Fitting a minibinder to the helical surface of PhoU

The helical face of PhoU, a phosphate transport accessory protein from Gammaproteobacteria, mixes aromatic and aliphatic side chains with charged and polar ones. A binder covering such a surface has to balance the reward for burying nonpolar atoms against the cost of stripping water from polar groups.

Target sequence: MSLESLGRHTVQMLHDVLDAFARMDLDEAVRIYREDKKVDQEYEGIVRQLMTYMMEDSRTIPSVLTALFCARSIERIGDRCQNICEYIFYFVKGQDFRHVGGDELDKLLAGKDPKE

Starting binder: SRKEMQIAAIYEVGLAIYDTLVLLRQLFAARIESGSLSPKKEKKFKKYRDDADDYLVEINKILGKIKKGELKGIAEELSKLAKKVFELNKKVQ

Folding the sequences together gives this model.
Amino acid sequence: MSLESLGRHTVQMLHDVLDAFARMDLDEAVRIYREDKKVDQEYEGIVRQLMTYMMEDSRTIPSVLTALFCARSIERIGDRCQNICEYIFYFVKGQDFRHVGGDELDKLLAGKDPKE
Amino acid sequence: SRKEMQIAAIYEVGLAIYDTLVLLRQLFAARIESGSLSPKKEKKFKKYRDDADDYLVEINKILGKIKKGELKGIAEELSKLAKKVFELNKKVQ
Repeated sequence: MSLESLGRHTVQMLHDVLDAFARMDLDEAVRIYREDKKVDQEYEGIVRQLMTYMMEDSRTIPSVLTALFCARSIERIGDRCQNICEYIFYFVKGQDFRHVGGDELDKLLAGKDPKE
Repeated sequence: SRKEMQIAAIYEVGLAIYDTLVLLRQLFAARIESGSLSPKKEKKFKKYRDDADDYLVEINKILGKIKKGELKGIAEELSKLAKKVFELNKKVQ
């Protein structure tokens, strides 16, 4: 996955999450939260690939560090989108999901399925 | 209050964009200072650094609006600026 794809994904998520926040749209917040998990996986894949480049050829270190910094800044914007989703969860459901880990959030995300 | 939390959350998005711009400006400046760029690429990187400075002016104005609670149109302003910042981010390589 490319840095370009990561950036486009994150900018779209930012637009969508700000819109969902204005409306307190729980359904949209859940969708965006799931999408951020895919973006996190893309980010981690990019980091692993960049680490491999440095280990294979130390001459790549300056350009790899630049790419890592750029990827990190995109990931931080994604973190802000995730935080907004968690605020929506808190306001709509009255629960604080920021520290609960997987179980309670997994139940919320599973309950989003229209089929139950 | 809900309004105050909304302002704070949106402000944090603005700060993330601001921090990205500071980083990009530093990366372009470092490449210029390295002396490793061709004259043509050096001219482009100086333009990109100047673009980052212009975008820093934009984000500071947006952050000011958010701090005052002036949120009308802010989502669109942030989204448009984030897109510009992402395009600039692609130029660092």

The 93-residue binder faced the target with its first and third helices. A script chose edits to it, and each trial was compared with the baseline, the best design up to that point. Nothing was tested at the bench, so all structures and binding effects here are model predictions.

1. Given Glu12→Ile/Ser79→Lys/Phe86→Leu, the model expected diminished binding. Ile12, on the first helix, gained the target's Ile84 and Tyr87. On the third, Lys79 lost serine's contact with target His15, while Leu86 kept target Val11 and reached His15 but gave up Glu4, Gly7 and Ile74. These losses may have outweighed the gains, though no single edit could be blamed. The starting design remained the baseline.

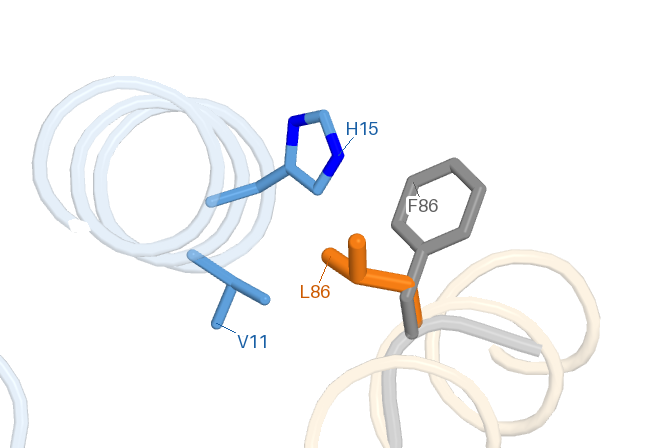
Phe86→Leu near target Val11 and His15, with the old binder laid onto the new pose, the old side chain gray, the new one orange and target residues blue. Throughout, dashed lines are the polar contacts of just the one model drawn; the text counts only contacts that most of the models share.

2. The short version for Leu23→Phe: likely no real change in binding. Both side chains rested against the target's Phe69, so the larger ring apparently added little to what leucine supplied. Leu23 stayed.

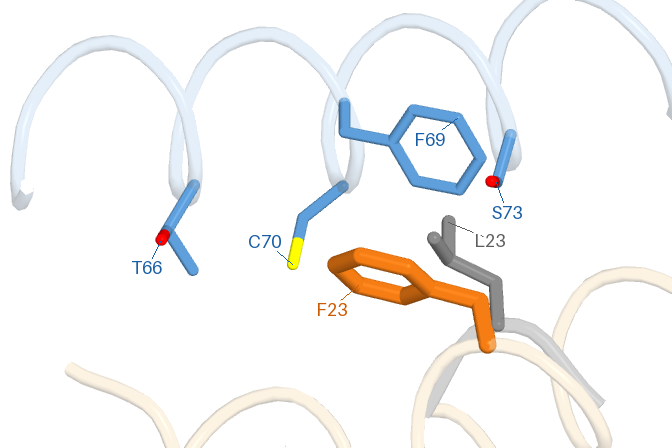
Leu23→Phe beside target Thr66, Phe69, Cys70 and Ser73.

3. One would expect the Arg2→Asn/Ser79→Val/Asn89→Met variant to bind more tightly than the baseline. Asn2 kept the target's Phe91 but let go of Met24. Val79 added target Leu14 to His15, and Met89 added target Ile74 to Cys70. Replacing polar side chains with nonpolar ones beside leucine and isoleucine plausibly helped, but the edits were not separated. All three entered the new baseline.

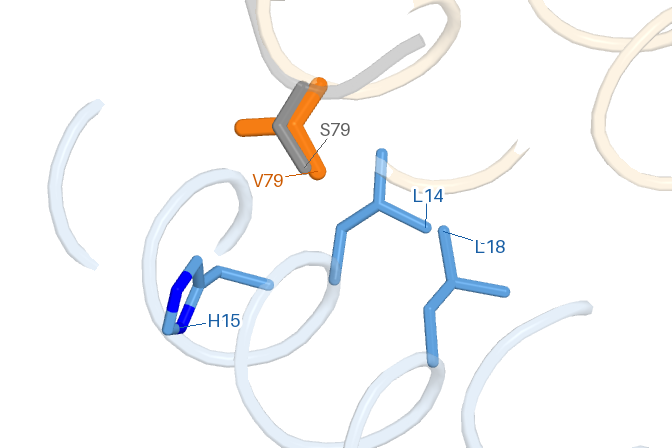
Ser79→Val with target Leu14, His15 and Leu18.

4. For Glu12→Ala/Phe86→Tyr/Gln93→Asp, the predicted binding verdict was strongly unfavorable. The binder adopted a different pose, with Ala12 against target Tyr87. Tyr86 left the target's Gly7, Val11 and Ile74 for His15 and a hydrogen bond to Gln12. Asp93, at the binder's tip, formed a salt bridge with target Arg8 but sat near the like charge of Glu4. The displaced ring and the repulsion were both possible causes, and the edits were dropped.

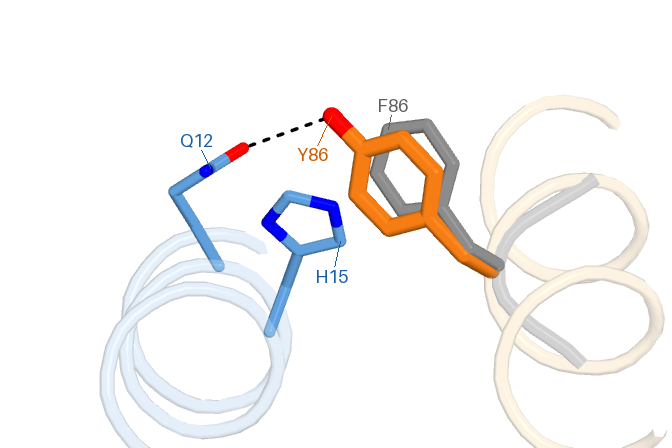
Phe86→Tyr near target Gln12 and His15, with the old binder superimposed on the new pose.

5. Relative to the baseline, Thr20→Glu made the predicted interaction much weaker. Threonine had nestled against the target's Ser73. Glutamate added a hydrogen bond to it and a salt bridge to target Arg76, while binder Ala16 lost target Ile77. Those bonds perhaps failed to repay the cost of fitting and dehydrating a longer, charged side chain. Thr20 was retained.

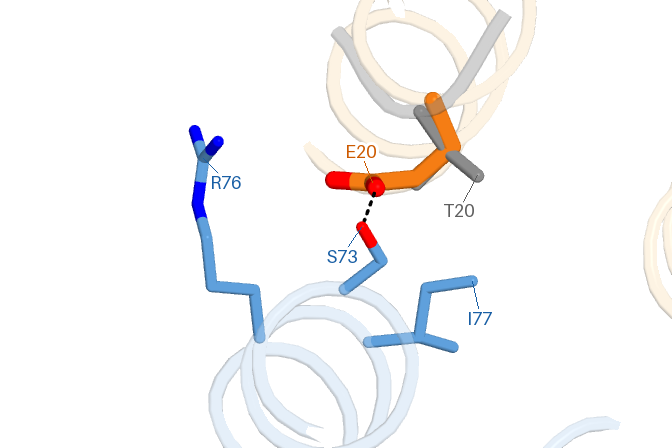
Thr20→Glu among target Ser73, Arg76 and Ile77.

6. With Leu24→Pro, the model expected greatly diminished binding. Leucine had only grazed the target's Cys70, yet the variant could not be placed on the target with any certainty. Proline lacks the backbone hydrogen that helices rely on, so it probably disrupted the binder's first helix. The edit was discarded.

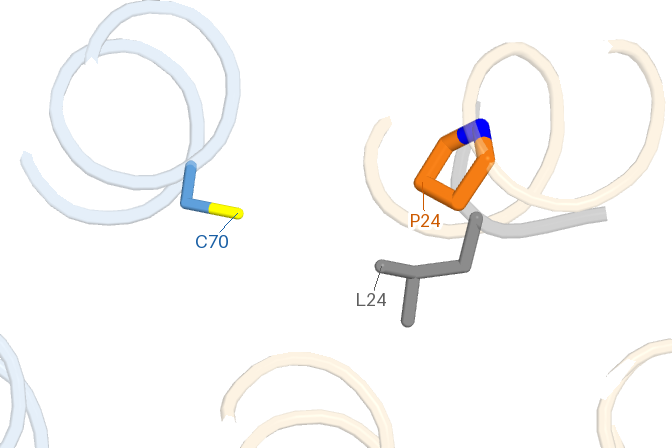
Leu24→Pro and target Cys70.

7. The short version for Phe86→Arg: likely worse binding. Like tyrosine earlier, arginine abandoned the target's Gly7, Val11 and Ile74, meeting His15 and hydrogen bonding to Gln12. The pose shifted, and binder Val13 lost target Leu14. This lone edit suggested that the largely nonpolar patch suited phenylalanine better than a charged side chain, and Phe86 stayed.

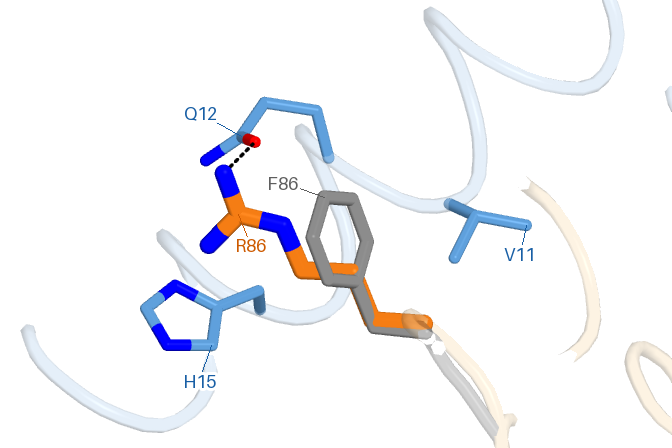
Phe86→Arg near target Val11, Gln12 and His15, with the old binder overlaid on the new pose.

8. One would expect the Gln6→Thr variant to bind about as tightly as the baseline. Threonine lay against the target's Phe21, as glutamine had. Nearby, binder Met5 gained target Tyr90 while binder Ala9 lost Phe21, perhaps an even exchange. The baseline stood.

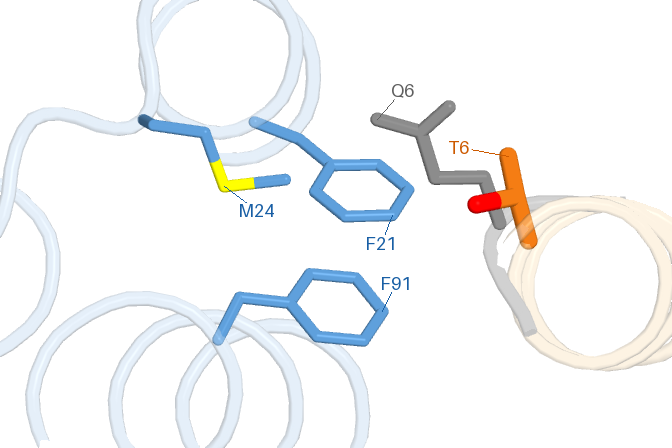
Gln6→Thr with target Phe21, Met24 and Phe91.

9. Looking at Lys90→His, the computed verdict on binding was neutral. Histidine still touched the target's Glu4 but lacked lysine's salt bridge to it. That ion pair seemed to be worth little, as is common where water competes for both charges. Histidine was not adopted.

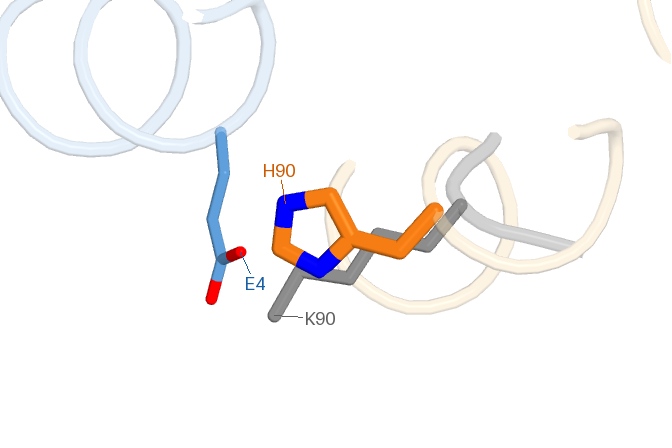
Lys90→His opposite target Glu4.

10. Compared with the baseline, Met5→Leu/Ile10→Leu/Leu23→His left the predicted interaction about as strong. Leu5 loosened the hold on target Tyr87, and Leu10 lost target Phe21, only brushing Leu18. His23 kept target Phe69, which binder Leu24 and Leu27 now reached too. Gains and losses may have cancelled, and none of the edits was kept.

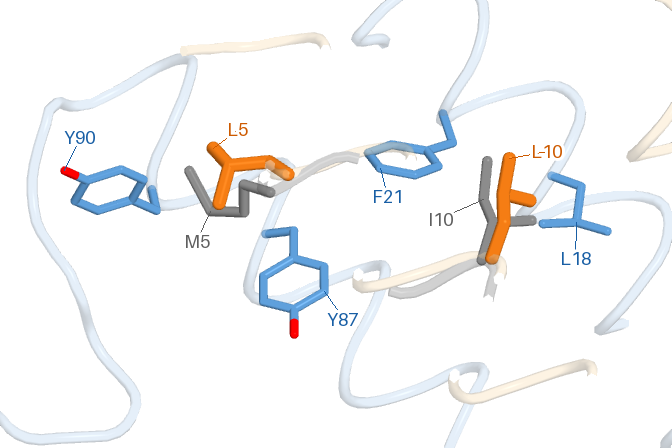
Met5→Leu and Ile10→Leu near target Leu18, Phe21, Tyr87 and Tyr90.

11. Given Asn2→Arg/Val79→Ile/Met89→Gln, the model expected far poorer binding. Arg2 regained the target's Met24, and Ile79 traded target Leu14 for Leu18. Gln89 retained target Cys70 and Ile74 and added a hydrogen bond to the Cys70 backbone. The contacts did not explain so large a drop, although a polar amide replacing methionine in a nonpolar spot was one suspect. The baseline was unchanged.

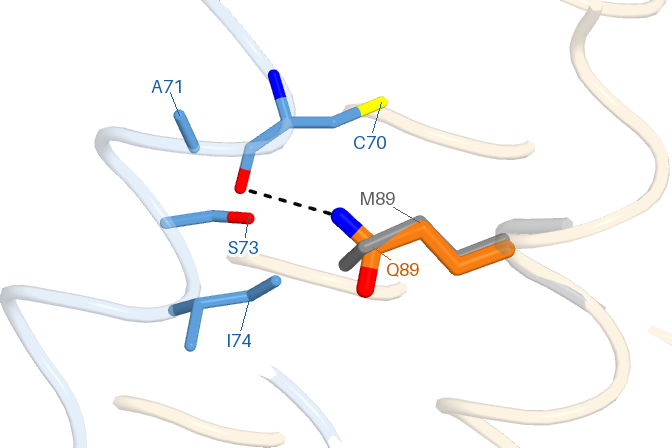
Met89→Gln beside target Cys70, Ala71, Ser73 and Ile74.

12. The short version for Ala9→Asn: likely much worse binding. Alanine had sat against the target's Phe21 and Tyr87. Asparagine lost both and only skimmed target Arg80, Asn83 and Ile84. Its amide was presumably a poor match for that aromatic setting, so the edit was rejected.

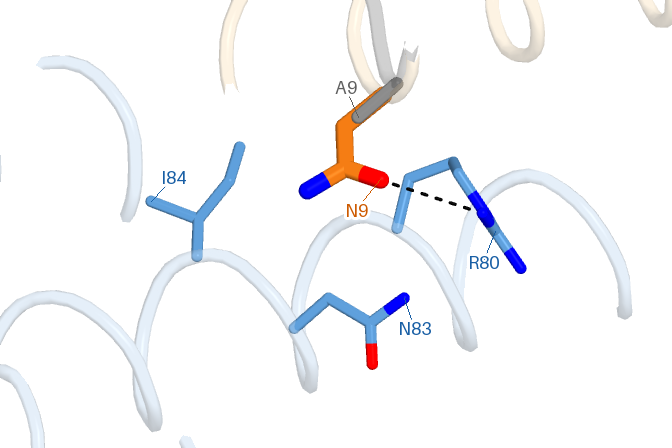
Ala9→Asn near target Arg80, Asn83 and Ile84, with the old binder laid onto the new pose.

13. One would expect the Val13→Thr/Leu27→Met/Phe86→Leu variant to bind far more weakly than the baseline. Thr13 all but lost valine's contact with target Leu14. Met27 settled more firmly against target Thr66 and Phe69, and Leu86 this time preserved phenylalanine's partners, Gly7, Val11 and Ile74. A hydroxyl facing Leu14 or the smaller side chain at 86 could each have hurt. None was carried forward.

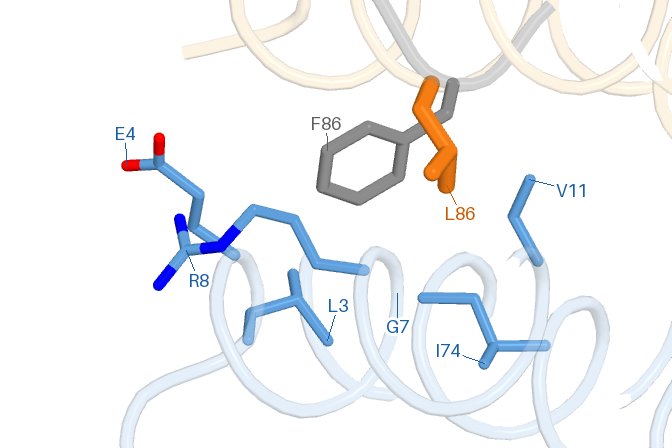
Phe86→Leu with target Glu4, Gly7, Arg8, Val11 and Ile74.

14. On Asn2→Ala/Thr20→Gln/Gln93→Ile, the predicted binding verdict was unfavorable. Ala2 exchanged contact with target Phe91 for a backbone hydrogen bond to Tyr87, and Ile93 reached target Leu3 and Cys70. Gln20 hydrogen bonded to target Ser73, as glutamate had. Length at position 20 may again have been a liability, though the companion edits left that uncertain. The baseline held.

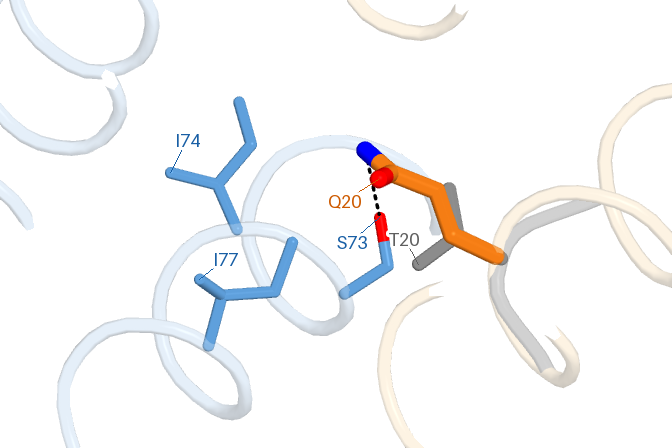
Thr20→Gln next to target Ser73, Ile74 and Ile77.

15. Relative to the baseline, Lys90→Leu made the predicted interaction stronger. Leucine gave up the salt bridge but remained against the target's Glu4. Histidine had done likewise without benefit, so the gain probably came from leucine itself, which could cover the carbon stem of the glutamate and favors a helical backbone. Leu90 joined the baseline.

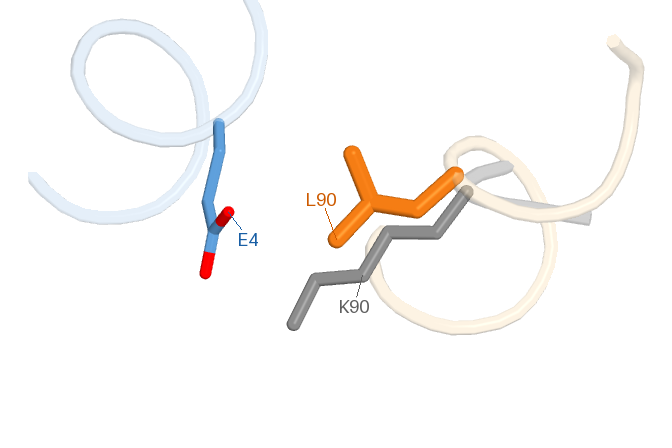
Lys90→Leu opposite target Glu4.

16. Given Ala75→Gly, the model expected essentially unaltered binding. Removing the methyl group left only a faint contact with the target's Leu18, suggesting that it had contributed little. Ala75 remained.

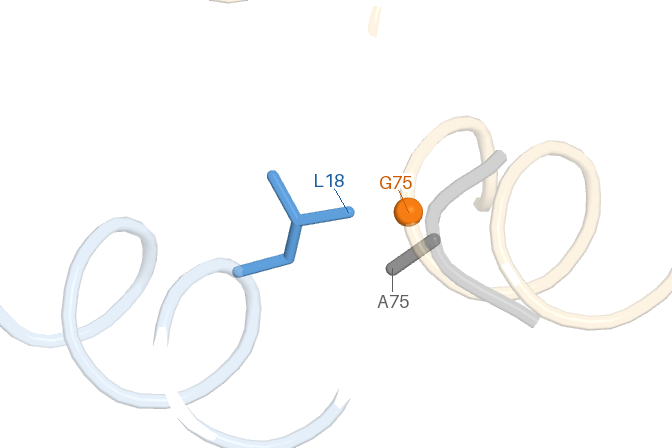
Ala75→Gly near target Leu18.

17. The short version for Gln6→Glu/Ala16→Ile/Leu27→Ala: likely far worse binding. Glu6 stayed on target Phe21, and Ala27 remained marginal near target Thr66. Ile16 spread from target Ile77 onto Ser73 and Arg76, while binder Ala9 and Ile10 lost Phe21 and binder Leu78 lost Leu18. The bulk at 16 may have levered the helix away, though the new charge beside Phe21 was another candidate. The edits were set aside.

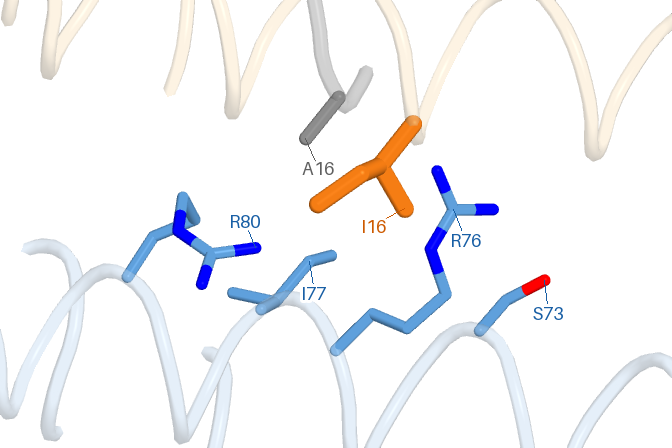
Ala16→Ile among target Ser73, Arg76, Ile77 and Arg80.

18. One would expect the Ala9→Leu variant to bind more tightly than the baseline. In this baseline alanine's steady partner was the target's Phe21, whereas leucine reached Asn83 and Tyr87 as well. Binder Asn2 also gained a hydrogen bond to Tyr87. Since the similarly sized asparagine had fared so poorly, the benefit likely came from filling the space with nonpolar atoms. Leu9 was kept.

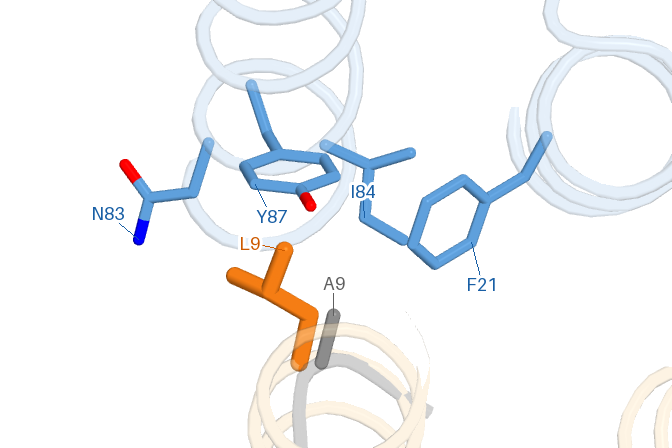
Ala9→Leu with target Phe21, Asn83, Ile84 and Tyr87.

The best design overall combined Arg2→Asn/Ala9→Leu/Ser79→Val/Asn89→Met/Lys90→Leu. It was predicted to bind far better than the starting design, with a confidently modelled interface.

Final binder: SNKEMQIALIYEVGLAIYDTLVLLRQLFAARIESGSLSPKKEKKFKKYRDDADDYLVEINKILGKIKKGELKGIAEELVKLAKKVFELMLKVQ

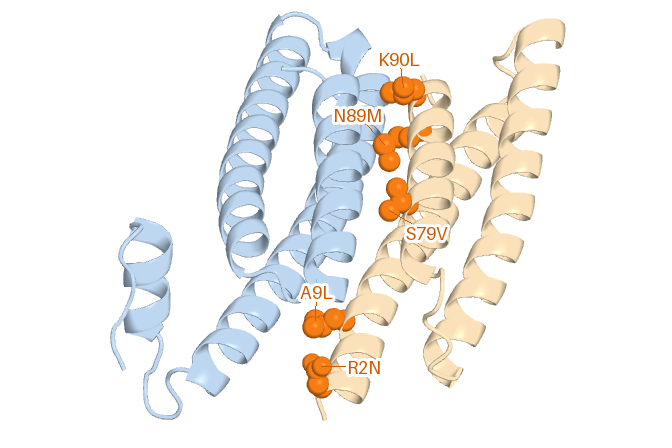
The final complex, with the target pale blue, the binder pale orange and side chains that differ from the start as orange spheres.

Against this target, the predictions favored well-fitted nonpolar side chains. On the binder's first helix, that meant leucine at 9 against the target's Phe21 and Tyr87, with Met5 and Ile10 alongside and Val13 on target Leu14. On the third, it meant phenylalanine at 86 over target Gly7 and its neighbors, and leucine at 90 against target Glu4. Val79 by target Leu14 and Met89 by target Cys70 and Ile74 fitted the pattern, although they were only favored as a group with Asn2. Positions 6, 23 and 75 tolerated some variation.

The predictions favored keeping compact threonine at 20 and, less certainly, alanine at 16. They argued against proline within the first helix, a polar amide at 9 and a charge at 20 or 86. An extra hydrogen bond or salt bridge was no guarantee of better predicted binding, particularly when it came at the expense of nonpolar contact.